Designing a minibinder for an HxlR-type helix-turn-helix protein

The site on this target, an HTH hxlR-type domain-containing protein, poses a mixed chemical problem. Its helices present aliphatic and aromatic side chains, while a neighboring loop presents positive charges and backbone groups that are costly to strip of water. A binder has to accommodate both. All structures and binding changes described here are computed predictions, unconfirmed by measurement.

Target sequence: MPKLPSNLAASECVRGDAALTRAFTLLGKRWSGIVLGCLRSGPAGFRELSRAIVGVSDSVLSDRLSELTEAGLITRTVDEGPPVTVSYALTTSGLALMPALDQISHWAQEHLPA

Starting binder, 75 residues in three helices: MSREERVRRLRELLAENNEVLRRALGKGFDEEDIEEDLRVLETVDPDSPEYRTARANAFFMIALFALAVEALRRS

In silico complex, binder last:
């Protein structure tokens, strides 16, 4: 597991704690990480996500998508062609998060009871 | 290890990490956010999509919290 550098200044430790709190608040809600993972392969619509995440309610999925959009990790796009379609896709920031999610998942596979 | 013992271990890790997060950050997470996943892991067919999805979410959240705790202990 990564460790903080031994020569890190106290102000940088505080900044790290604030960033950790922000990440925890955003990713620590049910389904948030799973939604992001589903979008790794490309854009998806609401119905696709609802089918992929067995057990999520429409209202919870809608809330997660709104929260992730507001955080700048995903974007909602409307294609106005007939028919009008809506899709969600990872932003540059969302794509940049994927290696961290992979590390979290890898840690879980190694350290949690199978 | 039985299914029940595996889920008990996950609940223990969750509770331990939540206590550290409350102390360090002034808040933890709502354990009910994961509890539905854990119930599925105890009771639903392990080969079902419902089980796989619940497992993926629970493992991700528990790992996120454990790694957050690890980062805090080093700061």
């Amino acid at each position: 597991m990564p460790k903080l550098p031994s020569n890190l200044a106290a102000s940088e430790c505080v900044r790290g704690d604030a960033a950790l709190t922000r990440a925890f608040t955003l990713l620590g809600k049910r389904w948030s990480g799973i939604v992001l993972g589903c979008l790794r392969s490309g854009p998806a619509g609401f119905r696709e996500l609802s089918r992929a995440i067995v057990g999520v309610s429409d209202s919870v999925l809608s809330d997660r998508l709104s929260e992730l959009t507001e955080a700048g990790l995903i974007t909602r796009t409307v294609d106005e062609g007939p028919p009008v379609t809506v899709s969600y896709a990872l932003t540059t920031s969302g794509l940049a998060l994927m290696p961290a999610l992979d590390q979290i998942s890898h840690w879980a596979q190694e350290h949690l009871p199978a | 290890m039985s299914r029940e013992e595996r889920v008990r271990r996950l609940r223990e890790l969750l509770a331990e990490n939540n206590e550290v997060l409350r102390r360090a950050l002034g808040k933890g997470f709502d354990e009910e956010d994961i509890e539905e996943d854990l119930r599925v892991l105890e009771t639903v067919d392990p080969d079902s999509p419902e089980y796989r999805t619940a497992r993926a979410n629970a493992f991700f959240m528990i790992a996120l919290f454990a790694l957050a705790v690890e980062a805090l202990r080093r700061s």

Each trial mutates the incumbent, the best design so far, and is compared with it. Mutations carry forward only when their variant becomes the incumbent.

Trial 1 changes the binder by L67F and R74M, and binding is predicted to suffer. On helix 3, Phe67 meets target Ile104 and Trp107 just as leucine does, while position 74 makes no lasting contact in either form. The contacts do not explain the loss.

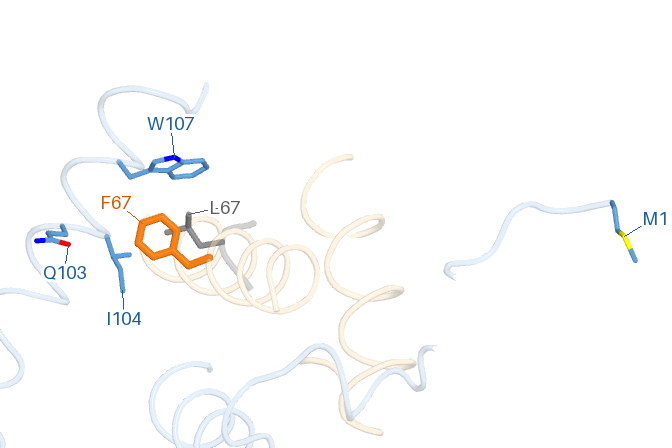
L67F beside target Ile104 and Trp107, with the old side chain gray, the new one orange and target residues blue. Only one of the repeated predictions is pictured each time, with dashes for its possible hydrogen bonds; the discussion ignores those that don't recur across predictions.

The R6F, N57H, A66Y and R74K variant of trial 2 is dropped, with far weaker predicted binding. Binder Asn57 hydrogen-bonds to the backbone of target Trp31 and touches Arg30 and Ile34; histidine keeps only Arg30. Binder residue 6 leaves target Pro113 and Ala114 for Met1, and the whole binder shifts. Losing these anchors may matter, but no mutation is isolated.

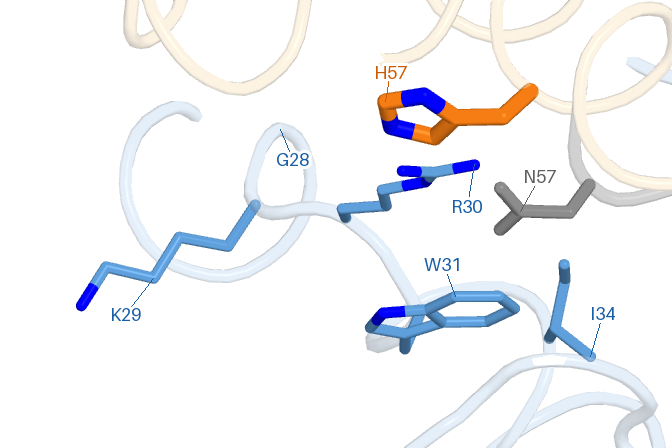
N57H with target Arg30, Trp31 and Ile34.

In trial 3, L10E and E70D are expected to leave the binder less able to bind. Leu10 on helix 1 rests against target Leu112 and Pro113, whereas glutamate holds neither, and nearby binder arginines lose contacts too. A charge probably suits this nonpolar patch poorly. Position 70 has no stable contact before or after.

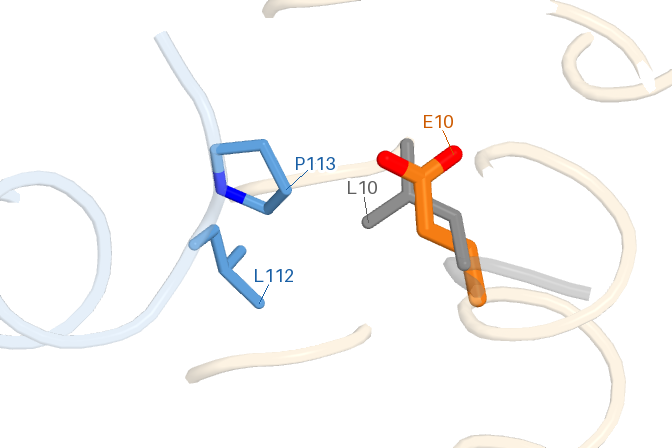
L10E with target Leu112 and Pro113.

Relative to the incumbent, L21M and A71N in trial 4 are predicted to disfavor complex formation. Binder residue 21 still meets target Phe24, but binder Phe29 loses that ring, and Asn71 gives up alanine's faint touch on target Leu20. Disturbed nonpolar packing is a possible cause.

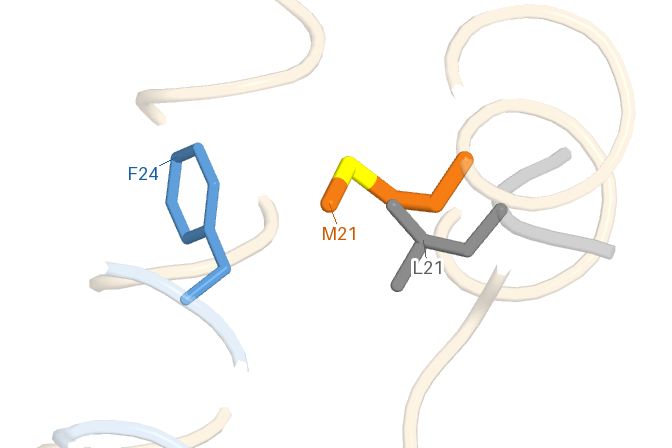
L21M beside target Phe24.

Trial 5 introduces L13F and F60Y, and a large impairment is predicted. Binder Phe60 sits among target Gly33, Leu101 and Ile104; tyrosine keeps these and adds a hydrogen bond to the Leu27 backbone. Binder Phe13 loses leucine's light touch on target Leu112, and other helix 1 contacts lapse. The new bond may not repay burying a hydroxyl, or Phe13 may unsettle its helix.

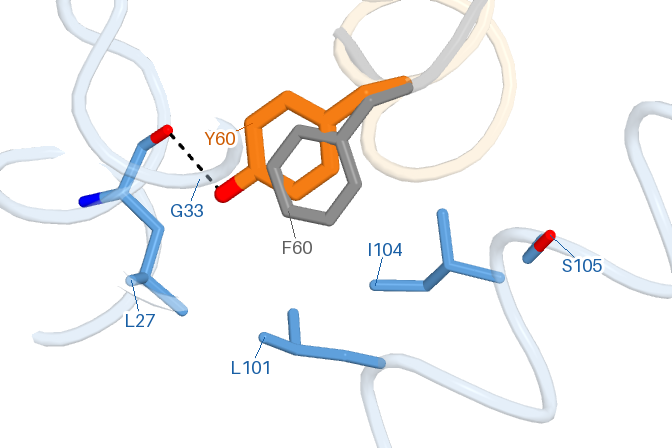
F60Y among target Leu27, Gly33, Leu101 and Ile104.

Trial 6's T53Q and F60A variant is discarded, as its modelled binding is far worse. In the incumbent, Thr53 lies against target Trp31, Ile53 and Val54. The variant cannot be placed reliably, so its contacts are unknown, though removing the binder's Phe60 ring plausibly leaves a cavity.

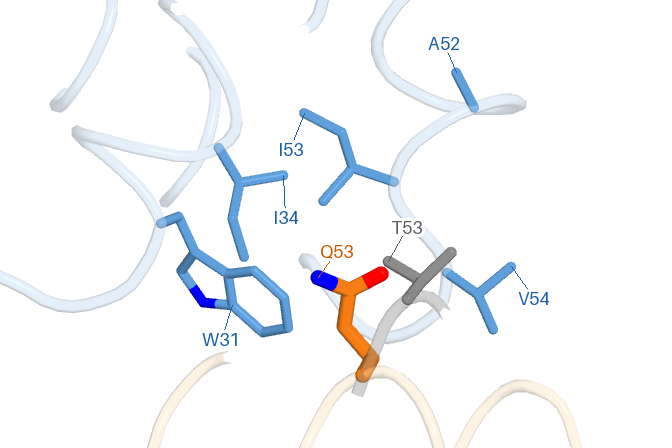
T53Q with target Trp31, Ile53 and Val54.

F29L and F65W, in trial 7, are expected to make the binder less able to hold the target. Binder Phe29, in a loop, and Phe65, on helix 3, both lean on target Phe24. Leucine only grazes it and tryptophan finds no lasting partner, suggesting that the phenylalanines fit this surface better.

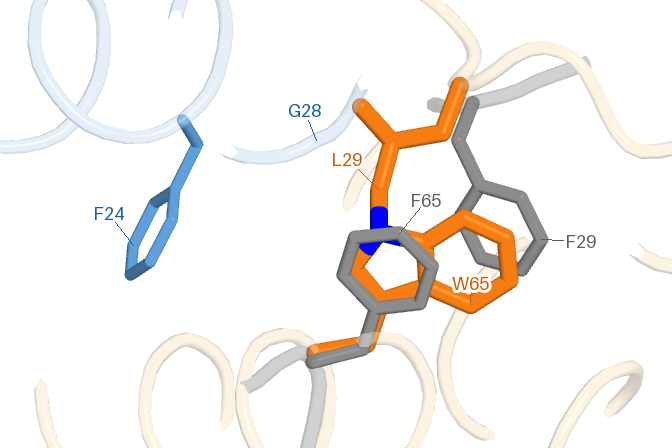
F65W and F29L with target Phe24 and Gly28.

Against the incumbent, trial 8's E50L, R55K, A63I and L67M strongly disfavor the modelled complex. No dependable arrangement emerges. Binder Ala63 normally nestles against target Ile104, Trp107 and Ala108, where a branched isoleucine might not fit, but the other mutations could contribute.

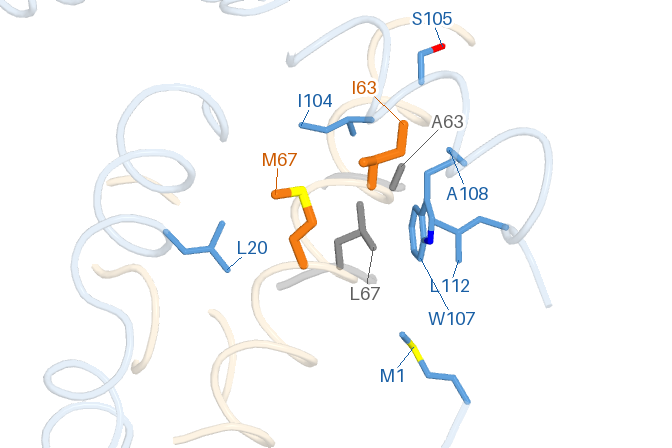
A63I and L67M near target Ile104, Trp107 and Ala108.

Trial 9 changes the binder by L13I and A54S, and binding is predicted to improve. On helix 1, Ile13 settles against target Leu112, which leucine only brushes. On helix 3, Ser54 lightly reaches target Arg30 and Trp31, where alanine has no stable contact. Either gain might offset the hydrogen bond lost between binder Arg6 and the target Ala114 backbone. Both mutations enter the new incumbent.

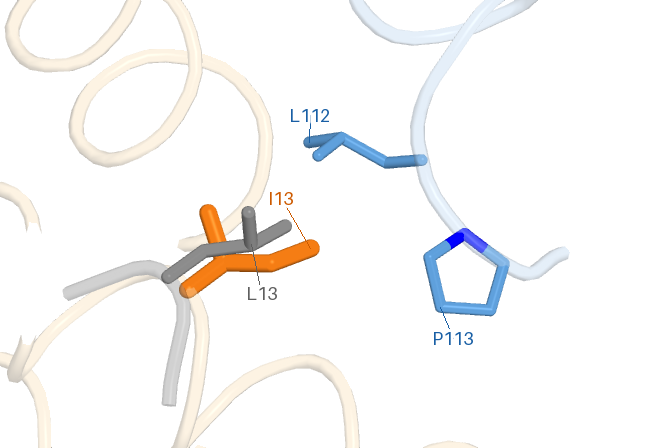
L13I with target Leu112 and Pro113.

The L25V and R55L variant of trial 10 is set aside, with much poorer predicted binding. The incumbent's Leu25 reaches target Thr21, and the shorter valine does not. Binder Leu55 also loses arginine's slight contact with target Ala114. Reduced reach may contribute, though these changes seem small for so large a loss.

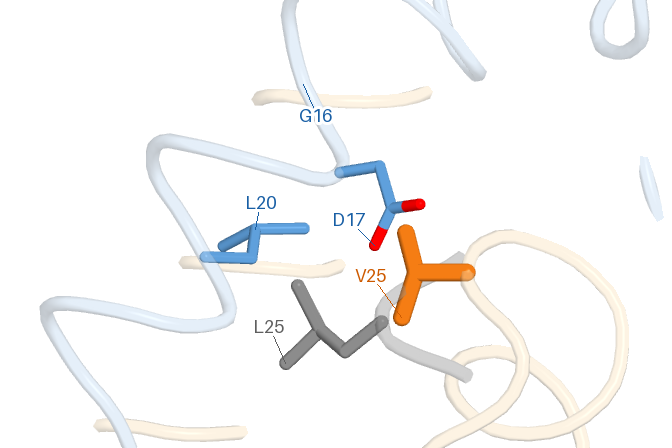
L25V near target Gly16, Asp17 and Leu20, with the old binder laid onto the new pose.

In trial 11, T53Q and M61R are expected to leave the binder far less able to bind. The incumbent's Thr53 hydrogen-bonds to the target Val54 backbone, and its Met61 lies along target Gly28, Lys29 and Arg30. The variant's placement is uncertain. Arginine may be repelled by that basic loop, although T53Q, shared with trial 6, is also suspect.

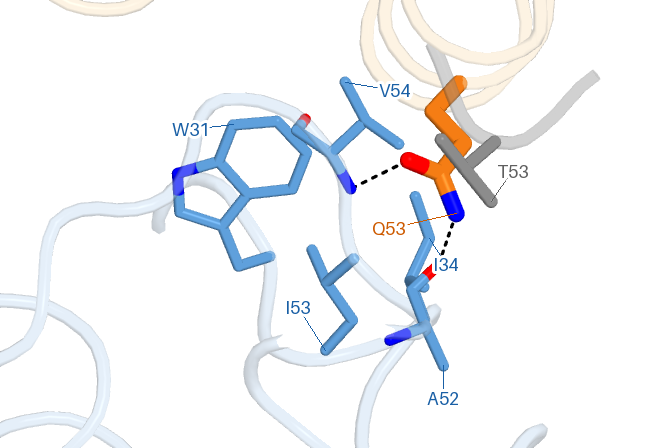
T53Q beside target Trp31, Ile34 and Val54.

Compared with the incumbent, L67P and L72F in trial 12 are computed to disfavor binding strongly. Binder residue 67 loses target Ile104 and Trp107, and residue 72 loses target Leu20. Proline lacks the amide hydrogen that a helix uses, so it probably distorts helix 3.

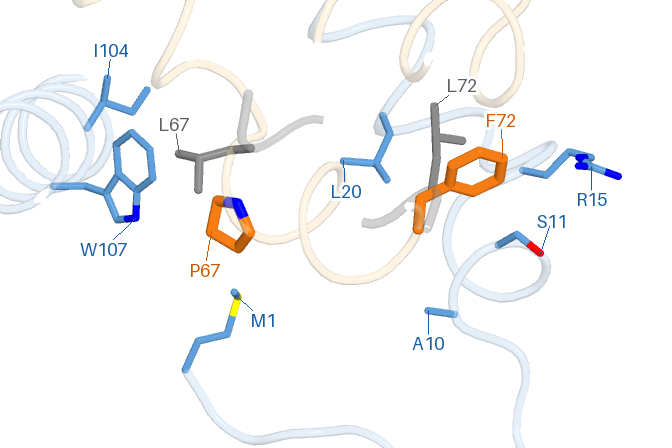
L72F and L67P with target Leu20, Ile104 and Trp107.

Trial 13 brings N57D, L64F, A68F and V69L, and predicted binding falls sharply. Binder Asp57 keeps asparagine's contacts, while the larger residues at 64, 68 and 69 add target Ile104, Leu20 and Leu4, respectively. Binder Leu10 loses target Leu112, but the contacts hardly explain the result. Crowding or a partly buried charge might.

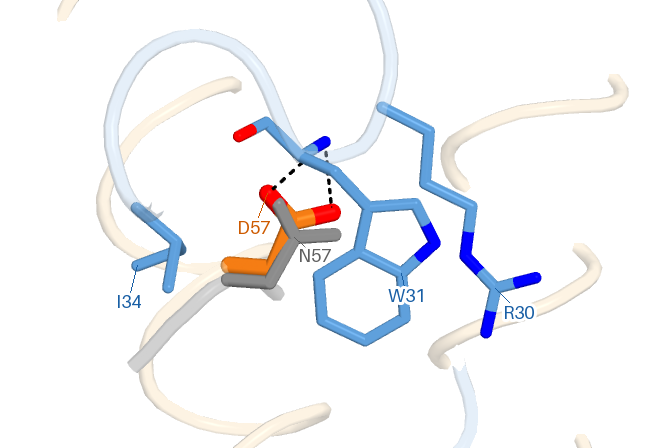
N57D with target Arg30, Trp31 and Ile34.

Trial 14's variant, carrying L25V, N57F, F65Q and L67M, is dropped for far worse computed binding. All the replaced residues touch the target in the incumbent, and the variant yields no trustworthy model of the complex. A phenyl ring at binder position 57 cannot hydrogen-bond to target Trp31 as an amide can, which is one of several possible causes.

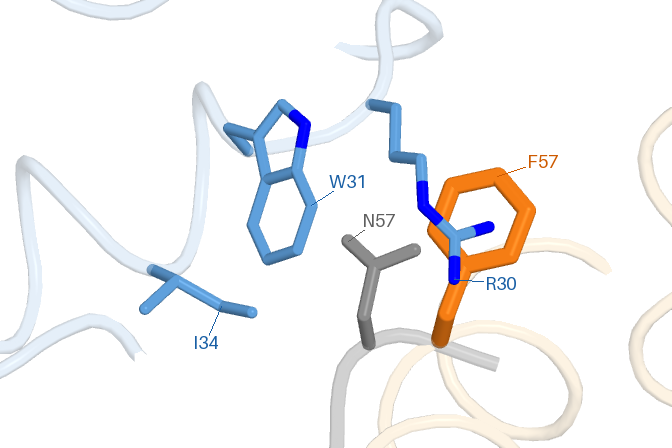
N57F with target Arg30, Trp31 and Ile34.

With F60W and L72N in trial 15, the binder is expected to be much less able to bind. Its Trp60 keeps target Leu101 and Ile104 but loses Gly33, and its Asn72 lets go of target Leu20. Other helix 3 contacts also disappear, as though the larger ring props the helix away.

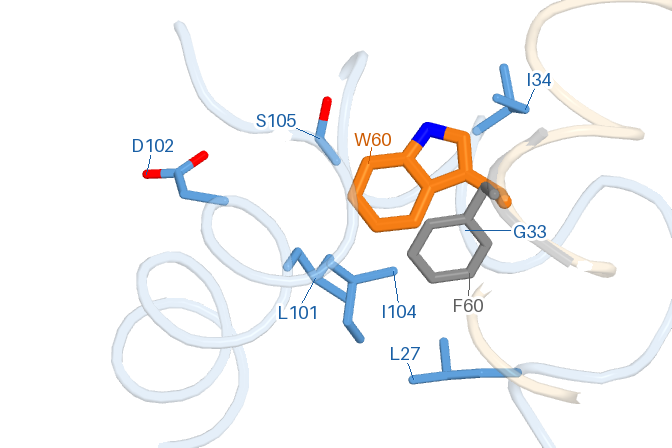
F60W among target Gly33, Leu101 and Ile104.

Relative to the incumbent, L10Y, D33Q, L72V and R74K in trial 16 are predicted to favor complex formation. On helix 2, Asp33 simply touches target Arg30, whereas Gln33 hydrogen-bonds to its backbone and rests on target Lys29. Binder Ser54 also gains a hydrogen bond to that arginine. Binder Tyr10 keeps target Pro113 but loses Leu112, binder Val72 only skims target Leu20, and position 74 stays unengaged. Better polar pairing plausibly outweighs the lost packing, though no mutation can be credited alone. All four are kept.

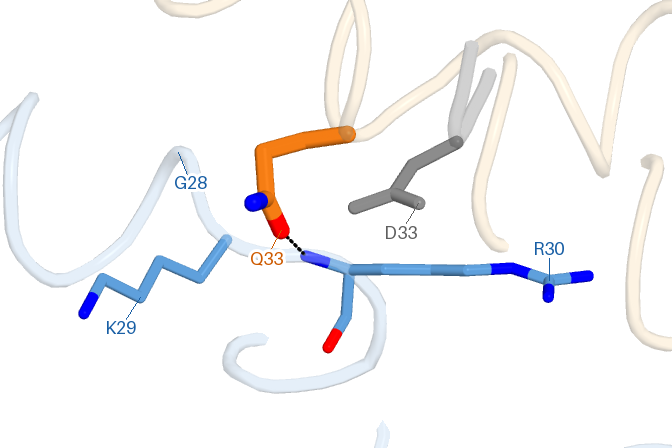
D33Q with target Gly28, Lys29 and Arg30.

The best design overall is the trial 16 variant, which carries L10Y, L13I, D33Q, A54S, L72V and R74K and is predicted to bind better than the start.

Final sequence: MSREERVRRYREILAENNEVLRRALGKGFDEEQIEEDLRVLETVDPDSPEYRTSRANAFFMIALFALAVEAVRKS

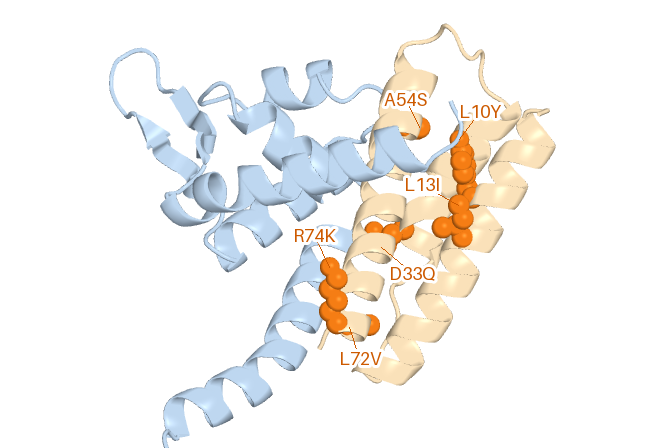
The final complex, with the target pale blue, the binder pale orange and side chains that differ from the start as orange spheres.

The predictions favor a closely fitted, mostly nonpolar face on binder helix 3. It places Phe60 against target Gly33, Leu101 and Ile104, a small Ala63 and an aliphatic Leu67 against target Ile104 and Trp107, and Phe65 against target Phe24. On helix 1, they favor uncharged packing residues at positions 10 and 13, near target Leu112 and Pro113, and leucine's reach at 25.

Around the target loops, they favor precise polar partners: binder Gln33 and Asn57 for the backbones of target Arg30 and Trp31, binder Ser54 and Asp37 for target Arg30, and binder Thr53 for the backbone of target Val54. Because the mutations come in groups, the cautions are inferences. The predictions argue against resizing binder Phe60, adding bulk or proline to the contact face of helix 3, and placing charges at binder positions 10, 57 or 61.